Mutation notes on a minibinder for a DUF5776 domain protein

The target is a DUF5776 domain-containing protein from Levilactobacillus brevis, and the sequence used here may be only one domain of it.

Target sequence: MSLTSSSQTFSTSSSTTKATTQKTNEQNVKQQLIKSLTKLGSVSFDTQSKTYTLTVTNQSLKKTIAALNQDPSQAKAAKWPKFTNNFAKTSQSLKQALGRGYTFVIRVGHQSPVLVYKDGFVTKNKFES

The site is almost entirely helical. Its greasy part includes the target's V29, L33, L37, L40, L61, F83, F87, L94 and A97, and lysines K35, K39, K82 and K89 stand around it. A binder therefore meets two kinds of surface, one that suits nonpolar side chains and one that suits acids or long chains able to lie along a lysine.

The starting point is a 72-residue minibinder with three helices.

Starting binder: MDEELEKIMEKEMDDFDLTEEERKEARKEFREEMRKNPGSRKMARIIMLLIIQSYYLQRVLRNNELLAFLLN

Computed backbone of the complex, before any changes:
């Protein structure tokens, strides 16, 4: 008989339960992001970096980003600031639901990100910094 | 029923300037998600935002497609 089996309830106490709940919340958020952003692209989550990435596949948004790459002065006319501010709310909600340290990234294909957010703040905006 | 969540949802829909039809659909979708997946209040709030955001983004994408045409 293993007498050490009795000690393992400690692992189901606060730390293990909190870690399992956090992973469940991370997955639920991922699934909601996939569902809500399905018309824009695909969503991935990297548990080590705590990063949700929207990889844009929507052709209309790709064309808008391509036009802004050519002429960034058109960002206001394309309503880029309102678009980017929308995802700041997403990043703030990630912080509220999951805690600090989560990053939200938007990129086109395998290019460098056009937008990066952390803890409710934009940390990279390719067309307006 | 959570009256505070409903007040928050109405404020968020106002902030995103959703049309009445979009609001009807967003409310329906949120209620269905809460019925299927009851969870914490914190999780409900992000689900609510993401639903509202999805309707807003559909309009933005339509507008951006036109603007991208004009810009190119």

Helix 3 supplies most of its contacts: M43, I46, I47, L50 and L57 meet the nonpolar surface, and Q53 adds hydrogen bonds. On helix 1, E12 and D15 form salt bridges with the target's K89, and on helix 2, E33 pairs with the target's K35. Everything below, structures and outcomes alike, is computed by a prediction model, and nothing has been tested at the bench. Each mutant is compared with the incumbent, the best design so far.

The first mutant carries S54K, on helix 3. S54K is predicted to be a gain for binding, and a large one. The binder's S54 sits against the target's S36, and K54 keeps that neighbor. The likely benefit is length: a lysine covers more surface than a serine while keeping its charge in water. K54 is carried forward.

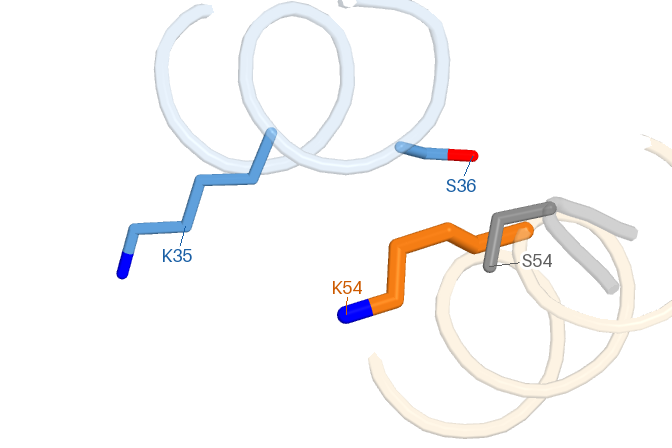
S54K on the binder, with the old side chain in gray, the new one in orange and the target's K35 and S36 in blue. These views use one predicted model apiece and draw its polar contacts as dashes; only those that persist from model to model count as bonds in the text.

Next comes Q53L, one turn or so from the middle of helix 3. It seems that the Q53L variant binds the target more strongly than the incumbent, by a plain predicted margin. Q53 hydrogen-bonds to the backbone of the target's N86 and to T90, and also lies against F87. L53 gives up both hydrogen bonds and keeps F87. Perhaps a nonpolar side chain simply suits that aromatic neighbor better than an amide does. L53 stays.

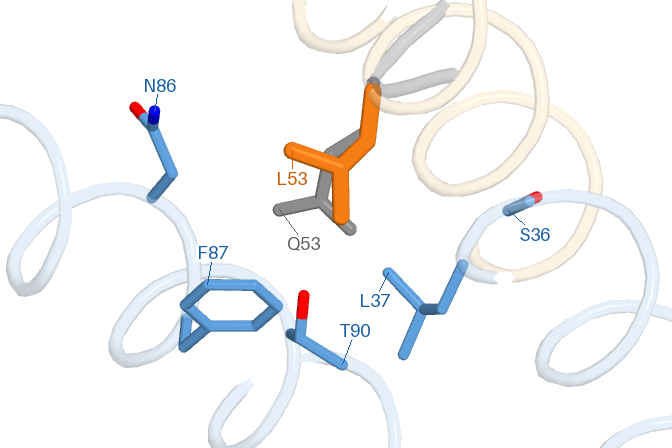
Q53L on the binder, beside the target's N86, F87 and T90.

The next mutant combines E29D on helix 2 with I46Q and L49M on helix 3. Predicted affinity for the E29D+I46Q+L49M variant goes down, by a lot. In the incumbent, I46 nestles among the target's V29, S93, L94 and A97, L49 lies on K89, and E29 makes only slight contact with Q32. In the mutant the binder docks differently: Q46 lands near T64 and A67, M49 near S60, and D29 touches nothing lasting. A polar amide is a poor match for the nonpolar pocket I46 fills, which may contribute, but the three mutations are not separated. The incumbent stands.

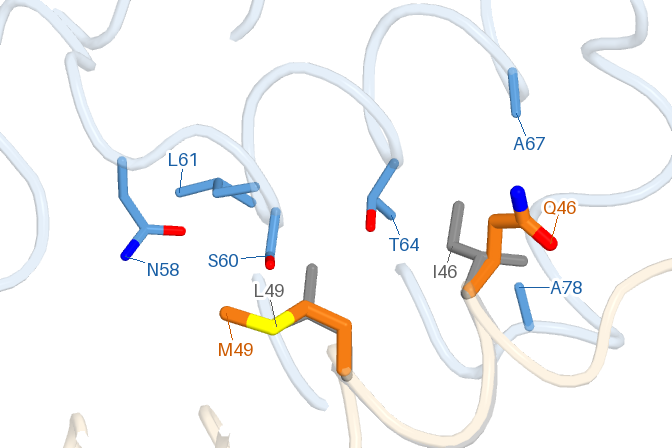
I46Q and L49M, with the old binder laid onto the new pose, near the target's S60, T64 and A67.

Now three acids go in together: D15E on helix 1, with Y56E and Q58E on helix 3. The D15E+Y56E+Q58E variant looks like a much worse binder than the incumbent, as predicted. Beforehand, D15 pairs with the target's K89, Y56 makes light contact with K82 and N86, and Q58 rests on K39. Afterward the model settles on no reliable placement, so the new contacts can't be read, and neither the cause nor the culprit can be named. None of the three is kept.

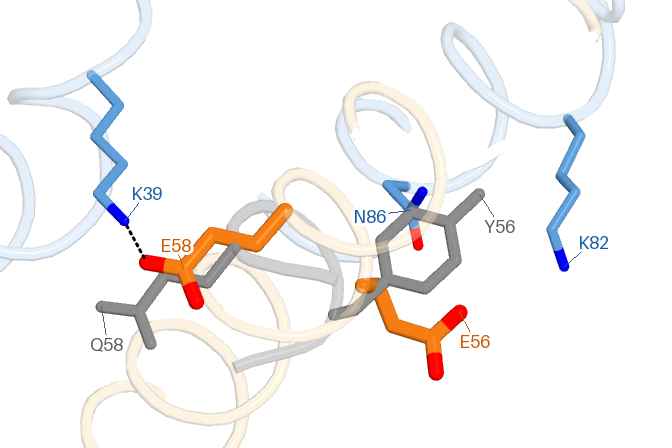
Y56E and Q58E on the binder, with the target's K39, K82 and N86.

The following mutant has L50F and L61Q on helix 3 and E65K in the loop after it. Here is the predicted call for L50F+L61Q+E65K: binding is sharply down. L50 normally sits on the target's Q32 and L33, while its backbone hydrogen-bonds to S36; L61 covers K39 and L40. In the mutant the whole binder relocates, F50 ending up among T64, L68, K79, W80 and F83, and Q61 reaching K89 and T90. Residue 65 has no lasting contact either way. The larger ring at 50 may not fit the old spot, though the test doesn't isolate it. The incumbent is unchanged.

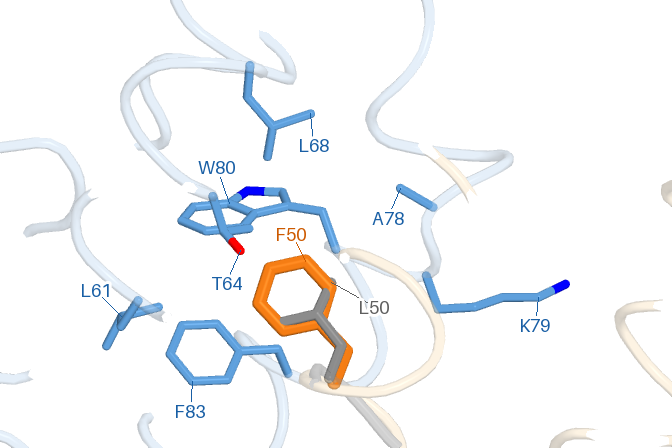
L50F, with the old binder laid onto the new pose, near the target's T64, L68, W80 and F83.

L53M is tried alone, at the position that has just become leucine. As a result of L53M, predicted affinity decreases, and the drop is large. L53 and M53 both lie against the target's F87, and both are nonpolar. The contacts don't explain the result. L53 remains.

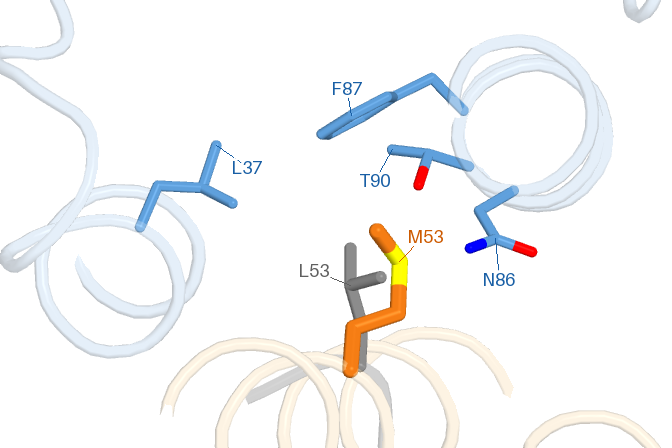
L53M on the binder, beside the target's L37, N86, F87 and T90.

The next mutant works on the binder's tail: L61D at the end of helix 3, with L66F and L67T in the loop. L61D+L66F+L67T is a predicted gain for binding, of plain size. The binder's L61 touches the target's K39 and L40; D61 stays by K39 and adds a hydrogen bond to N58. F66 trades the target's L61 for L40 and N58, while T67 keeps only a light hold on S60 and T64. An acid beside a lysine is a sensible pairing, and may be part of the gain, but the credit belongs to the set. All three are carried forward.

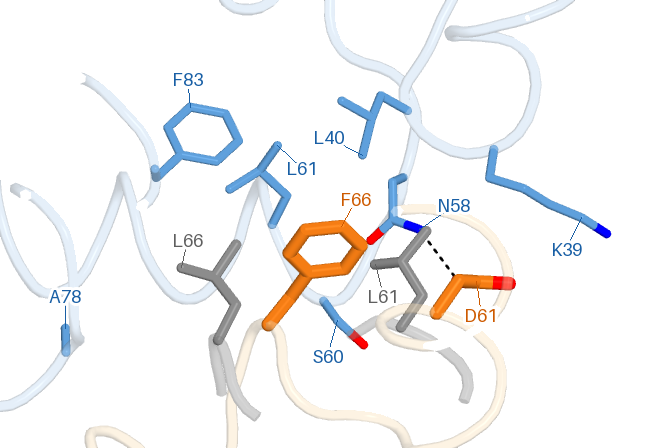
L66F and L61D on the binder, with the target's K39, L40, N58 and L61.

L57F enlarges a nonpolar side chain on helix 3. It seems that the L57F variant binds the target about as strongly as the incumbent, according to the prediction. L57 touches the target's L40 only, whereas F57 also reaches L37, F83 and F87. The added contact brings no predicted benefit, a reminder that more touching is not always tighter binding. L57 is retained.

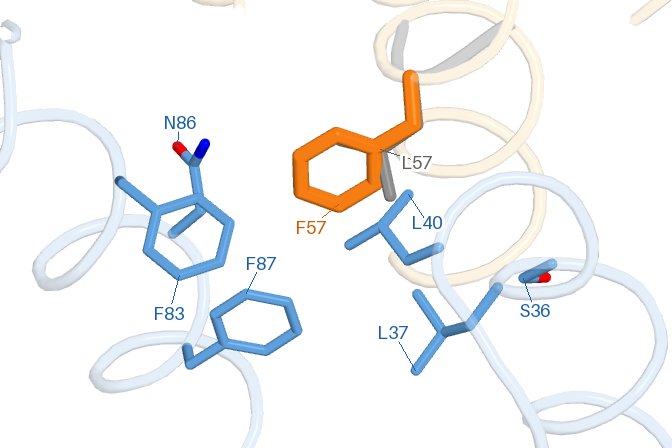
L57F on the binder, among the target's L37, L40, F83 and F87.

Three sites change in the next mutant: E29S on helix 2, L50M on helix 3 and L70Y in the tail. Predicted affinity for the E29S+L50M+L70Y variant goes down, again by a lot. The binder shifts on the target. M50 leaves Q32, L33 and the backbone hydrogen bond to S36 for K79 and F83, and Y70 loses the hold that L70 had on T64 and A78. S29 gives up a slight contact with Q32. Losing nonpolar cover at 50 and 70 could well hurt, but the shares are unknown. The incumbent stays.

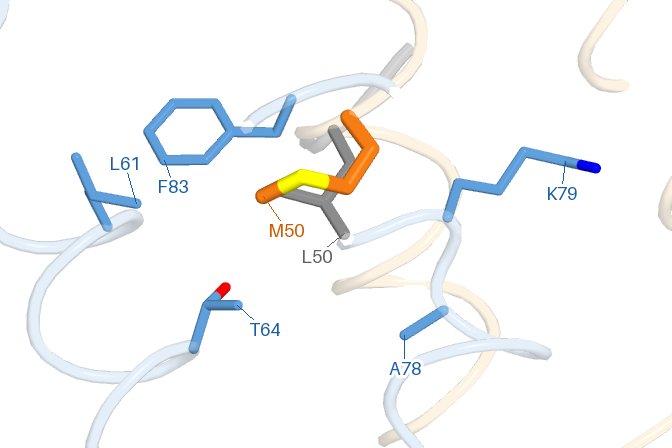
L50M, with the old binder laid onto the new pose, near the target's K79 and F83.

Q58D shortens a polar side chain on helix 3 and gives it a negative charge. The Q58D variant looks like neither a better nor a worse binder than the incumbent, as modelled. Q58 lies along the target's K39; D58 only grazes it. The shorter chain probably reaches less far, and any help from its charge seems at most to balance that. Q58 is kept.

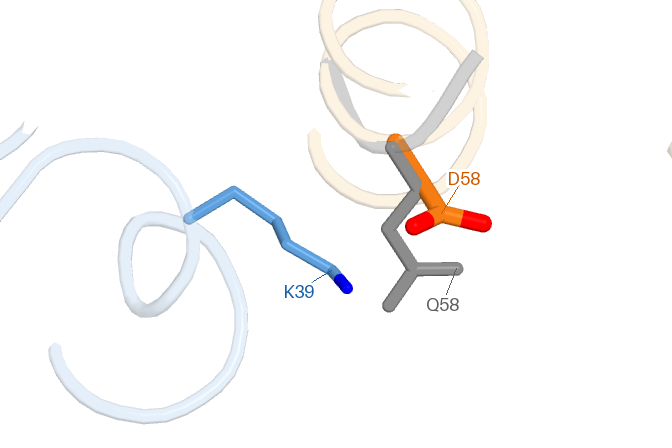
Q58D on the binder, facing the target's K39.

The next mutant puts leucine back at two tail positions, D61L and F66L, and adds I51V on helix 3. Here is the predicted call for I51V+D61L+F66L: binding is far down. V51 keeps the same faint contact with the target's Q32 and S36 that I51 had. L61 touches K39 and L40 but loses D61's hydrogen bond to N58, and L66 swaps L40 and N58 for the target's L61. Losing the polar partner for N58 may matter. D61 and F66 remain.

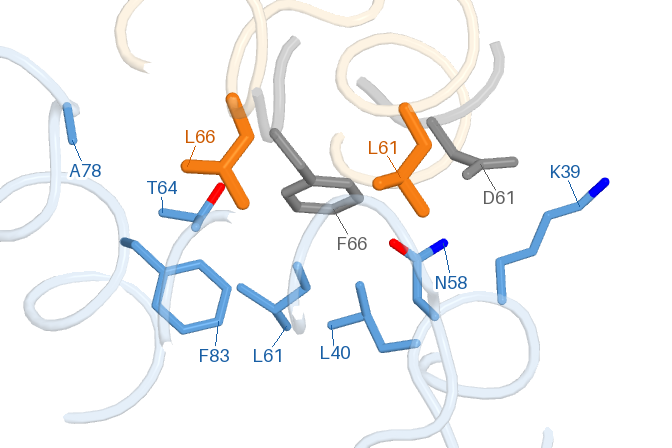
F66L and D61L on the binder, with the target's K39, L40, N58 and L61.

A related mutant joins D61I and F66L with D15E on helix 1. As a result of D15E+D61I+F66L, predicted affinity decreases, by a plain amount. E15 holds the salt bridge to the target's K89 just as D15 did. I61 sits on K39 and L40 without the bond to N58, and L66 merely brushes F83. Here too a nonpolar side chain at 61 can't replace the acid's hydrogen bond, which is a plausible part of the loss. The incumbent holds.

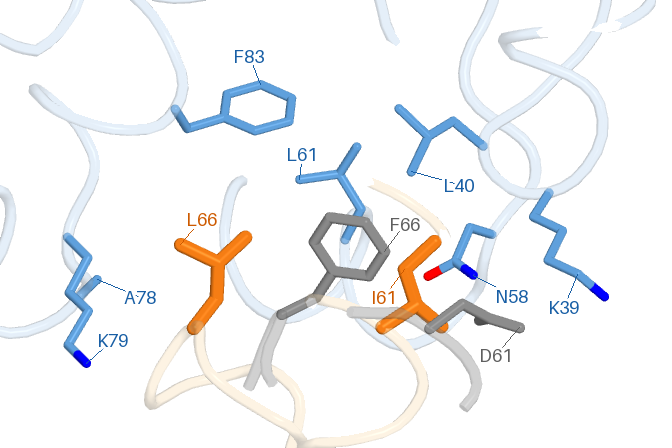
F66L and D61I on the binder, with the target's K39, L40, N58 and F83.

Helix 3 takes three mutations at once: I46L, Y56E and L57F. I46L+Y56E+L57F is a predicted loss for binding, and a large one. L46 keeps all of I46's neighbors, the target's V29, S93, L94 and A97. E56 gains a salt bridge with K82, and F57 spreads over L37, L40, F83 and F87. Elsewhere, F16 loses N86, K54 loses K35 and F66 loses N58. Those losses may outweigh the new salt bridge, but the contacts give no clear culprit. Nothing is carried forward.

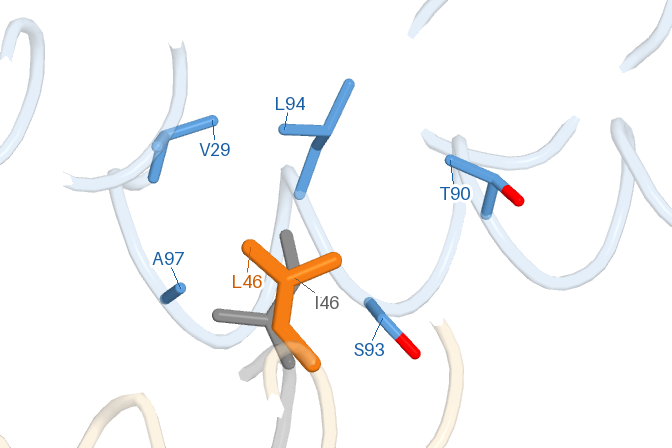
I46L on the binder, among the target's V29, S93, L94 and A97.

The next mutant has M43N, L49A and D61Q, all on helix 3. It seems that the M43N+L49A+D61Q variant binds the target much less strongly than the incumbent, by prediction. M43 covers the target's N25 and V29, and N43 has only faint contact with Q74 and A77. A49 is too short to keep L49's place on K89, and Q61 turns from K39 and N58 to K89 and T90. The binder shifts, and D15 loses its salt bridge. Swapping nonpolar bulk for a small or polar side chain is a likely cost, shared in unknown proportion. The incumbent stays.

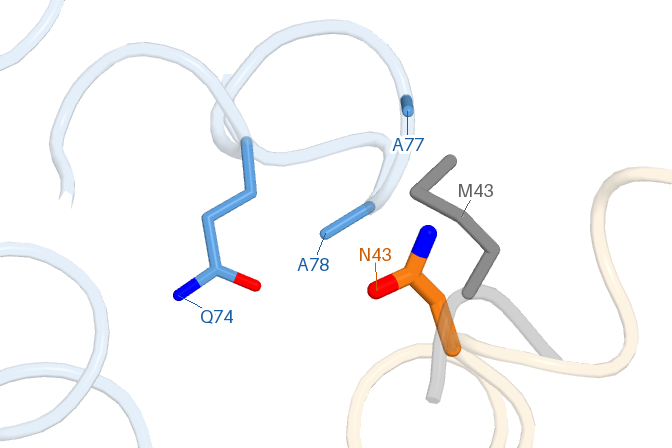
M43N, with the old binder laid onto the new pose, near the target's Q74 and A77.

I46L returns with L53M on helix 3 and R23K on helix 2. Predicted affinity for the R23K+I46L+L53M variant goes down, by a plain margin. Residue 23 has no lasting contact before or after. L46 keeps the target's V29, S93 and A97 but loses L94, and M53 sits more firmly on N86 and F87 than L53 does. The lost contact with L94 may count against L46, though the mutations are not separated. I46 and L53 remain.

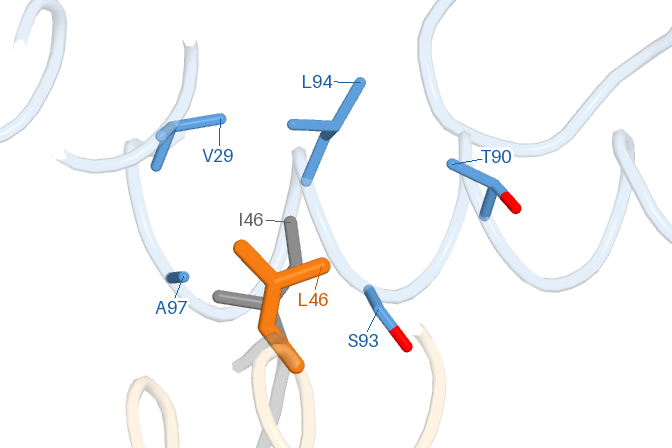
I46L on the binder, near the target's V29, S93, L94 and A97.

K54W replaces the lysine gained earlier. The K54W variant looks like a far worse binder than the incumbent, as predicted. K54 lies along the target's K35 and S36; W54 sits on K82 in a different docking. A bulky, rigid aromatic probably can't take the place of a slim, charged chain here. K54 stays.

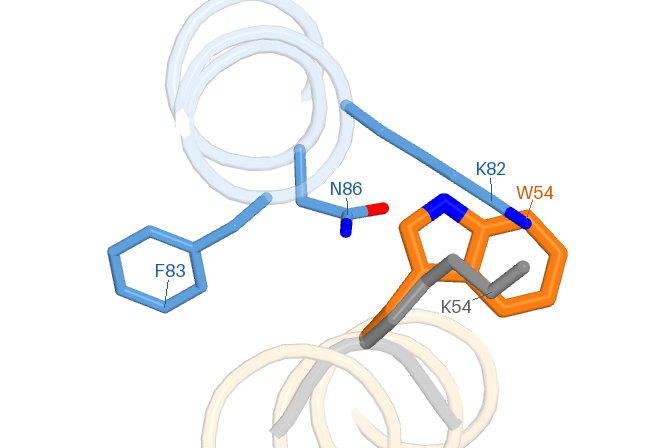
K54W, with the old binder laid onto the new pose, near the target's K82, F83 and N86.

The next mutant combines D15Y on helix 1 with L53M and Q58E on helix 3. Here is the predicted call for D15Y+L53M+Q58E: binding is up, by a plain margin. Y15 gives up the salt bridge with the target's K89 but lies against that same lysine, which E12 still pairs with. M53 covers N86 and F87, and E58 keeps Q58's place on K39. A tyrosine ring can rest on a lysine's long chain, so Y15 may help, but no single mutation earns the credit, and L53M lost heavily when tried alone in an earlier background. All three are carried forward.

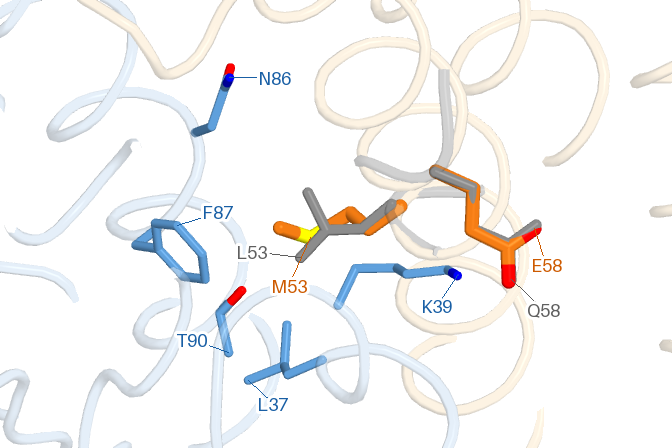
L53M and Q58E on the binder, with the target's K39, N86 and F87.

E58K reverses the charge at the position just changed. As a result of E58K, predicted affinity holds. E58 and K58 both lie along the target's K39, so contact there seems to matter more than the sign of the charge. E58 is kept.

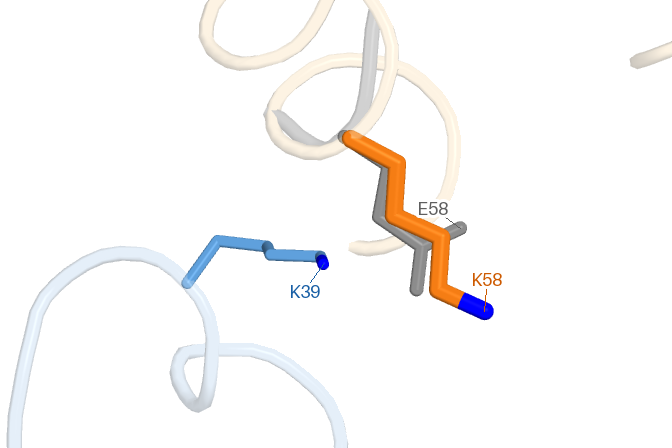
E58K on the binder, facing the target's K39.

The overall best is therefore the D15Y+L53M+Q58E mutant, which also carries S54K, L61D, L66F and L67T. It is predicted to bind far better than the starting design.

Final binder: MDEELEKIMEKEMDYFDLTEEERKEARKEFREEMRKNPGSRKMARIIMLLIIMKYYLERVDRNNEFTAFLLN

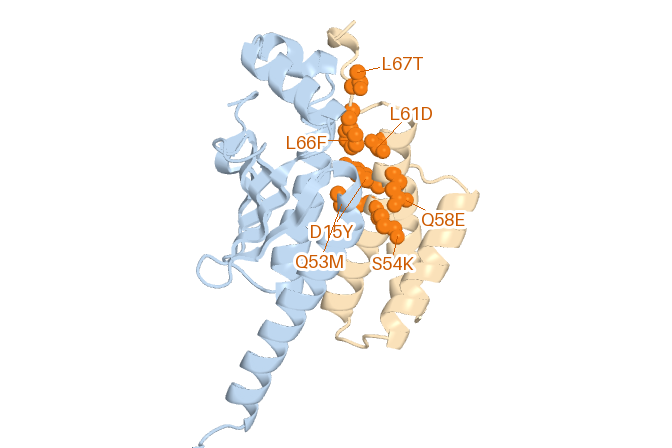
The whole final complex, with the target in pale blue, the binder in pale orange and the side chains that differ from the start as orange spheres.

Taken together, the predictions favor a binder that lays a nonpolar helix across this target and rings it with well-placed polar groups. M43, I46, L49 and L50 form the core, over the target's N25, V29, Q32, L33, S93, L94, A97 and K89. Every mutant that alters one of them loses, always in company with other mutations, so the advice is to keep them rather than to blame any one swap. Position 53 wants a nonpolar side chain against F87, but whether leucine or methionine is better depends on the background. Position 57 accepts leucine or phenylalanine equally.

Around that core, position 54 favors a long, slim lysine over serine or tryptophan, and those two comparisons are clean. Position 61 seems to want aspartate, which meets both K39 and N58; leucine, isoleucine and glutamine there all appear in losing mutants, though never alone. Phenylalanine at 66 looks useful on the same uncertain terms. Position 58 is tolerant, with no clear preference for charge. At K89, the salt bridge from E12 together with a tyrosine at 15 appears to serve well.

What to avoid is polar or shortened side chains in the core, bulky aromatics at 50 or 54, and glutamate at 56, which appears only in losing combinations even when it gains a salt bridge. New contacts alone are a poor guide: several mutants gain them and are still predicted to bind no better, or worse.